The target was an ArsR/SmtB family transcription factor from Terribacillus saccharophilus: MHLTNKLHVEKTTKCLRLLSDPTRLMILKLVQKQAYCVCQFVDMFDTSQPAISQHLRKLKNAGMLHEEKRGQWRFFSINDEFEGKDLVISILDQLDENDPVFQTIKKKECPVDCN

The starting binder was a nanobody (VHH) of 126 residues: QVQLVESGGGLVQAGGSLRLSCAASGNIFKIYIMGWYRQTPGSQRELVATIRRSKNRPAGNTNYVDSVKGRFTISGDNAKNTVYLQMSSLKPEDTAVYYCNLEQVRIITVKVYNYWGQGTQVTVSS

The site was largely helical. On the target, Pro22, Phe45, Pro100, Val101 and Ile105 offered a nonpolar surface, which the nanobody covered with valines and an isoleucine from CDR3. The target's acidic Asp43 and Asp46 faced CDR1 and CDR2, while its stretch from Thr104 to Pro111, including Lys107 and Lys108, met residues from all three loops and the framework. Numbering is sequential along each chain and follows no antibody scheme. All structures and outcomes here were computed, by modelling each complex and assessing its interface, and none was measured.

The first mutant changed Val112 to Thr in CDR3 and came out behind the starting design in the prediction. The valine had rested against the target's Pro100 and Val101, whereas the mutant could not be placed reliably on the target. Threonine is nearly the same shape, so the likely cost was putting a hydroxyl where a methyl group had met nonpolar surface.

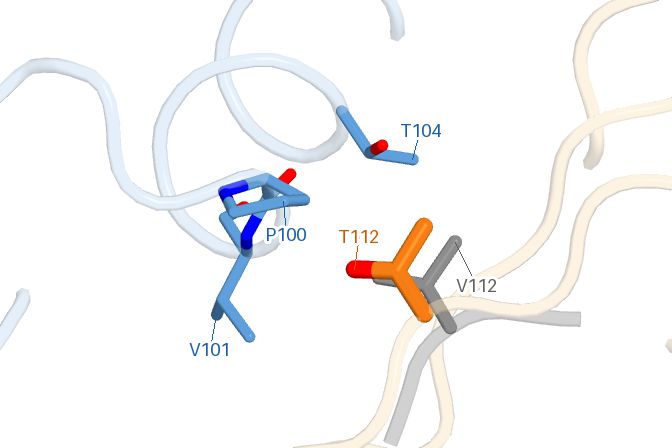
Val112 to Thr, with the old side chain in gray, the new one in orange, and the target's Pro100, Val101 and Thr104 in blue. Only one of the repeated predictions is pictured each time, with dashes for its possible hydrogen bonds; the description keeps to bonds found in a majority of the models.

Combining Ile31 to Leu in CDR1 with Arg52 to Lys and Arg57 to Leu in CDR2 gave a large predicted loss. Ile31 had lain against the target's Asp43 and Lys108, and both arginines had formed salt bridges with that aspartate. No dependable pose emerged. Removing a positive charge beside the aspartate may have hurt, but the effects of the three replacements could not be separated.

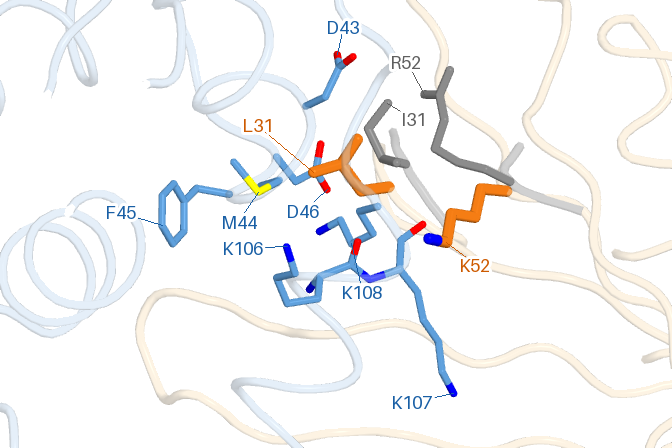
Ile31 to Leu and Arg52 to Lys, laid onto the earlier pose, near the target's Asp43, Asp46, Lys107 and Lys108.

Predicted affinity fell sharply with Glu103 to Tyr in CDR3. The glutamate had hydrogen-bonded to the target's Thr104 and paired with its Lys107. Tyrosine is bulkier and has no negative charge to offer the lysine, which may explain why the binding mode became uncertain.

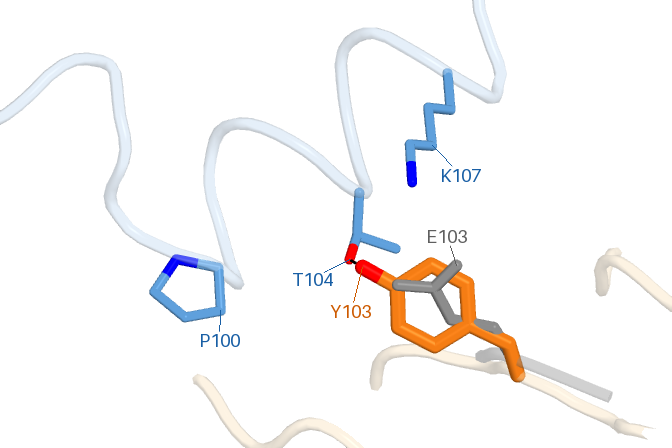
Glu103 to Tyr beside the target's Pro100, Thr104 and Lys107.

Asn56 to Thr, in CDR2, was predicted to be beneficial, and this mutant became the running best. Neither side chain made a consistent contact with the target. The neighbouring binder residue Arg57 did gain packing against the target's Asp43, so the replacement may have adjusted the loop, but no contact of its own explained the gain.

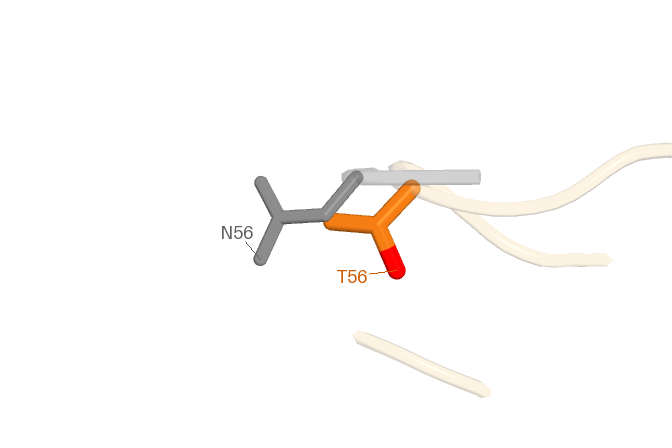
Asn56 to Thr, with no target residue close enough to be drawn.

With Thr56 carried forward, Arg57 to Ile in CDR2 was predicted to be deleterious. The arginine had both leaned on the target's Asp43 and formed a salt bridge with it, while isoleucine only grazed it. A short, uncharged side chain presumably lacked both the reach and the attraction that this carboxylate called for.

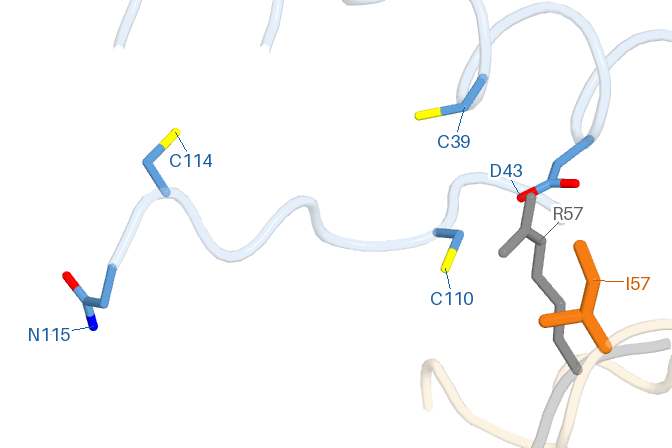
Arg57 to Ile near the target's Cys39, Asp43, Cys110 and Cys114.

The mutant with Ile33 to Tyr in CDR1 came out far behind in the prediction. Isoleucine had sat against the target's Lys107, whose long side chain offers hydrocarbon surface as well as charge. The aromatic ring may have been too large for that space, although without a trustworthy pose any clash remained a guess.

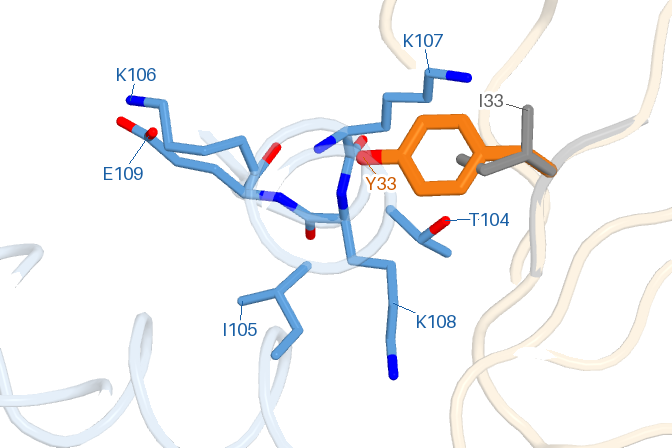
Ile33 to Tyr, laid onto the earlier pose, alongside the target's Thr104 to Glu109.

Ile33 to Leu in CDR1, together with Glu103 to Gln and Lys111 to Asn in CDR3, was predicted to be strongly deleterious. Ile33 and Glu103 had both engaged the target's Lys107, while the binder's Lys111 had only brushed the target's Val101. The new complex was too uncertain to read. Glutamine cannot keep a salt bridge, which made it a plausible culprit, but none of these replacements was tested alone.

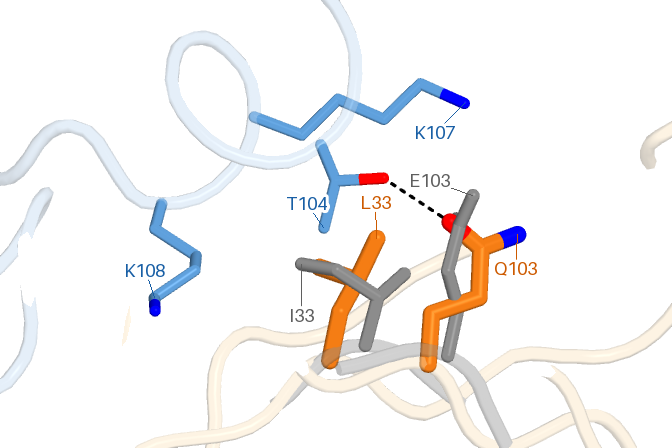
Ile33 to Leu and Glu103 to Gln with the target's Thr104, Lys107 and Lys108.

Changing Ile107 to Phe in CDR3 brought a large predicted loss. The isoleucine had nestled among the target's Pro22, Phe45 and Ile105, and the mutant found no convincing way to dock. Since phenylalanine is also hydrophobic, the patch seemed to be selective about shape, suiting a branched aliphatic group better than a broad, flat ring.

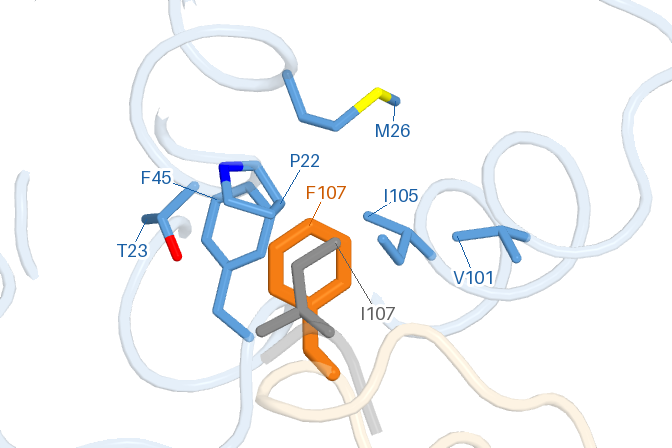
Ile107 to Phe among the target's Pro22, Met26, Phe45 and Ile105.

With Arg52 to Asp in CDR2, predicted affinity fell steeply. In the running best, this arginine lay along the target's Lys108 and Cys110 and hydrogen-bonded to the backbone of its Glu109. The mutant had no well-defined pose. Aspartate was probably too short to keep the packing, could not donate that hydrogen bond from its side chain, and brought negative charge toward the target's acidic residues.

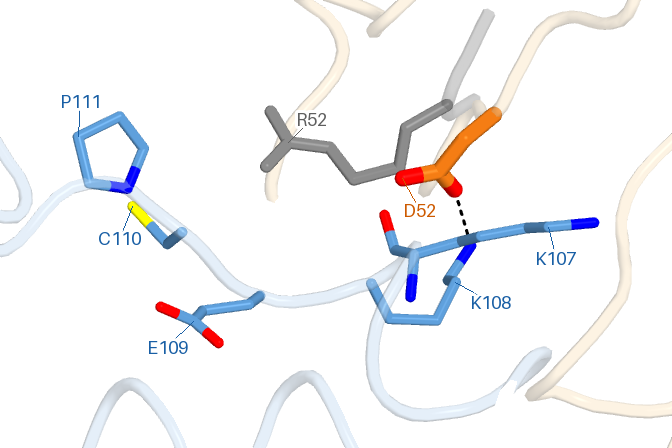
Arg52 to Asp beside the target's Lys108, Glu109 and Cys110.

Ile31 to Thr in CDR1 produced a predicted gain and was carried forward. Where isoleucine had simply touched the target's Asp43 and Lys108, threonine hydrogen-bonded to the aspartate's backbone and to the lysine. Some packing was lost elsewhere, between the binder's Lys30 and the target's Asp46, and between the binder's Val105 and the target's Lys108. In these polar surroundings, a small side chain with a hydroxyl apparently more than made up for it.

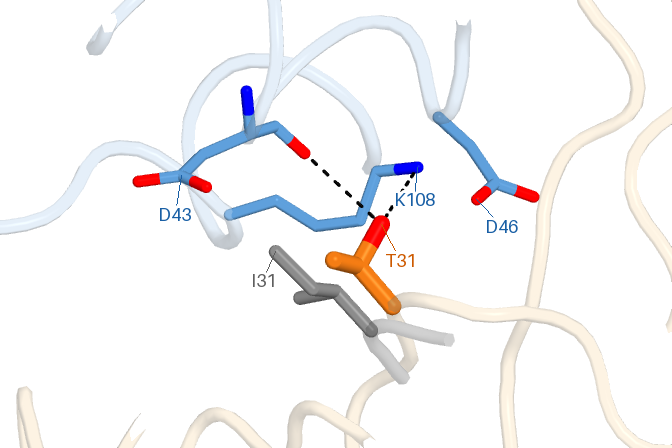
Ile31 to Thr with the target's Asp43, Asp46 and Lys108.

At the same position, Thr31 to Phe came out far behind the new running best in the prediction. Phenylalanine had no hydroxyl to continue threonine's bonds to the target's Asp43 backbone and Lys108, and the nanobody's placement became unreliable. Lost hydrogen bonding and added bulk could both have contributed.

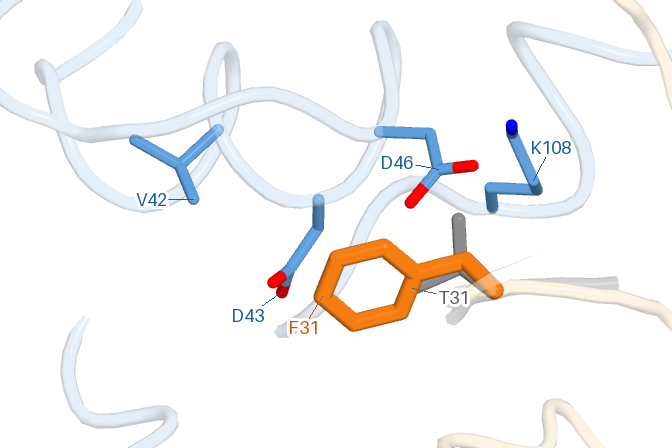
Thr31 to Phe near the target's Val42, Asp43, Asp46 and Lys108.

Thr31 to Tyr was predicted to be strongly deleterious as well, and gave no credible complex. Its hydroxyl sits at the far end of a ring, probably too distant to stand in for threonine's at the target's Asp43 and Lys108. Since isoleucine had been accommodated here, the two aromatic mutants suggested a limit on size.

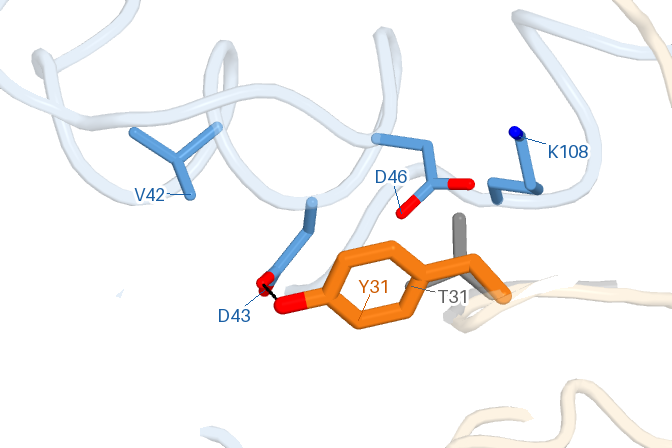
Thr31 to Tyr near the target's Val42, Asp43, Asp46 and Lys108.

Ile33 to Thr in CDR1 led to a large predicted loss. By then the isoleucine was in contact with both Lys107 and Lys108 of the target, while the mutant's contacts could not be established. Threonine keeps the branching but is smaller and more polar, so it probably covered the lysines' hydrocarbon stems less well.

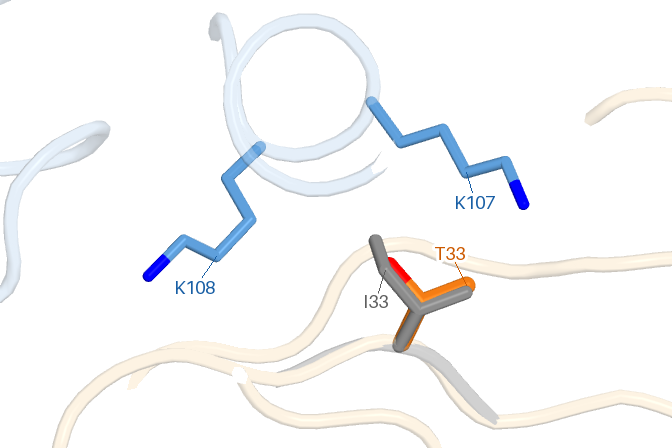
Ile33 to Thr, laid onto the earlier pose, beside the target's Lys107 and Lys108.

When CDR3 took the replacement Val105 to Leu, predicted affinity rose, making this the running best. Valine had been touching the target's Thr104, whereas leucine settled against its Val101 and Ile105. The extra carbon seemed to let the side chain reach a more hydrophobic part of that helix.

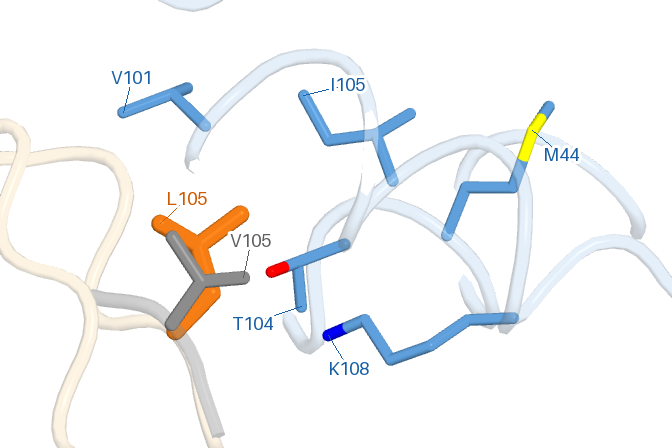
Val105 to Leu with the target's Val101, Thr104 and Ile105.

Lys30 to Arg in CDR1 was predicted to be neutral, so the running best kept its lysine. That lysine made only glancing contact with the target's Asp46 and Thr47. Arginine hydrogen-bonded to the backbone of the target's Val42 and formed salt bridges with its Asp43 and Asp46. These richer contacts did not explain the unchanged result, though exposed ion pairs often do little more than repay the cost of shedding water.

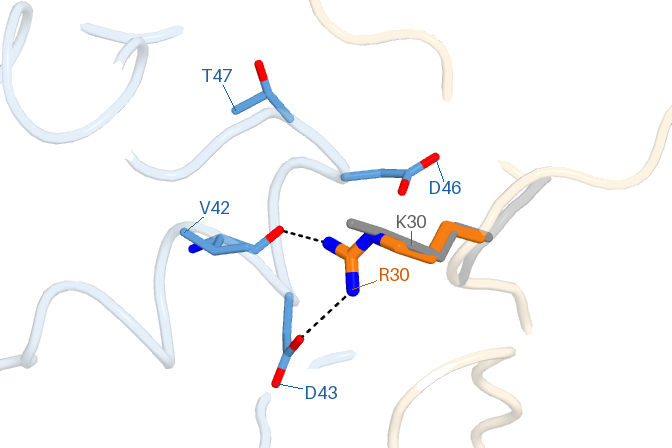
Lys30 to Arg beside the target's Val42, Asp43, Asp46 and Thr47.

The mutant with Ile107 to Gln in CDR3 fell far behind in the prediction. Isoleucine had covered the target's Pro22 and Phe45, and with glutamine the pose was left in doubt. A polar amide was probably a poor partner for those rings. Taken with the phenylalanine mutant, this suggested that the position needed both nonpolar character and a particular shape.

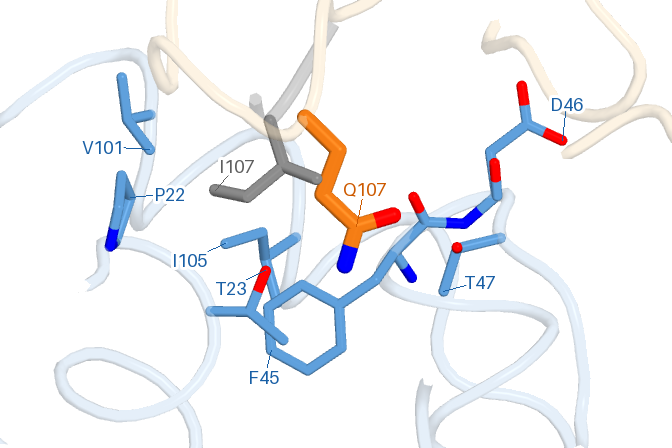
Ile107 to Gln, laid onto the earlier pose, near the target's Pro22, Phe45 and Ile105.

Lys30 to Arg in CDR1, combined with Ile108 to Gln and Thr109 to Ile in CDR3, came out ahead in the prediction, and all three were kept. In place of lysine's marginal contacts, Arg30 hydrogen-bonded to the target's Val42 backbone and paired with its Asp46. The binder's Ile108 had scarcely reached the target's Pro22, but glutamine found a hydrogen bond to its Thr47. Binder position 109 made no lasting contact before or after. Because Arg30 alone had been neutral, the gain probably involved one or both CDR3 replacements, perhaps in concert with the arginine.

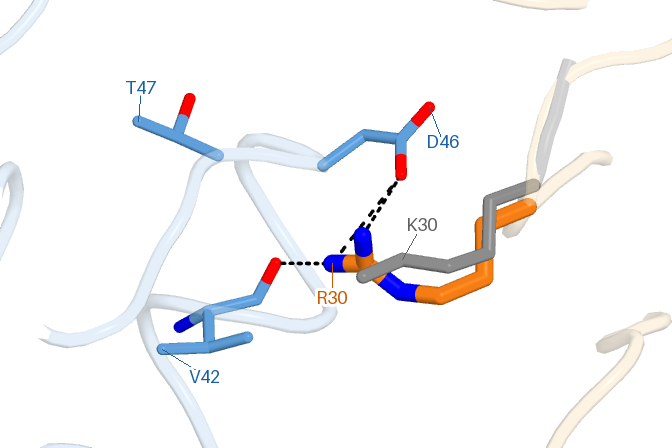
Lys30 to Arg with the target's Val42, Asp46 and Thr47.

That mutant was the best overall, with a confidently modelled interface and a large predicted gain over the start. It carried Lys30 to Arg, Ile31 to Thr, Asn56 to Thr, Val105 to Leu, Ile108 to Gln and Thr109 to Ile.

Its sequence was: QVQLVESGGGLVQAGGSLRLSCAASGNIFRTYIMGWYRQTPGSQRELVATIRRSKTRPAGNTNYVDSVKGRFTISGDNAKNTVYLQMSSLKPEDTAVYYCNLEQLRIQIVKVYNYWGQGTQVTVSS

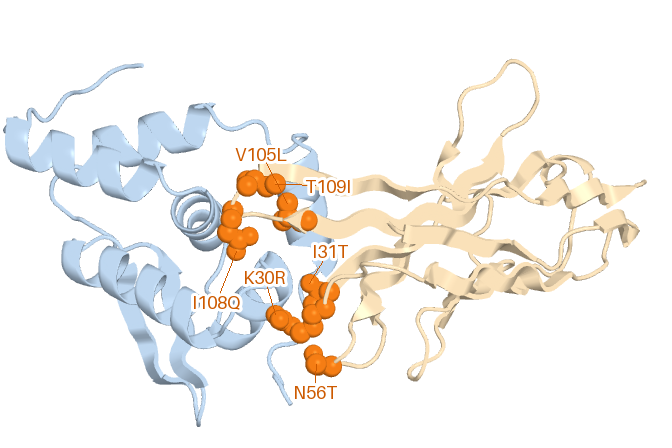
The whole final complex, with the target in pale blue, the binder in pale orange, and side chains that differ from the start as orange spheres.

Against the target's nonpolar surface, the predictions favored aliphatic side chains in CDR3. The binder's Leu105 suited the target's Val101 and Ile105, the binder's Ile107 suited the target's Pro22 and Phe45, and the binder's Val112 suited the target's Pro100 and Val101. In CDR1, Ile33 played a similar part against the target's Lys107 and Lys108.

Around the charged residues, they favored complementary charges and hydrogen bonds: Arg57 for the target's Asp43, Glu103 for its Thr104 and Lys107, Arg52 along its Lys108 to Cys110, and a small, polar Thr31 between its Asp43 and Lys108. The binder's Arg30 and Gln108 added polar contacts but were favored only in a combination that included Ile109, and its Thr56 helped without a steady contact. The binder's Asn61 and Val110 also sat in the interface but were never varied.

The changes to avoid, by these predictions, were aromatic rings at binder positions 31, 33, 103 and 107, polar side chains at 33, 107 and 112, and replacements that removed or reversed the charges at 52, 57 and 103.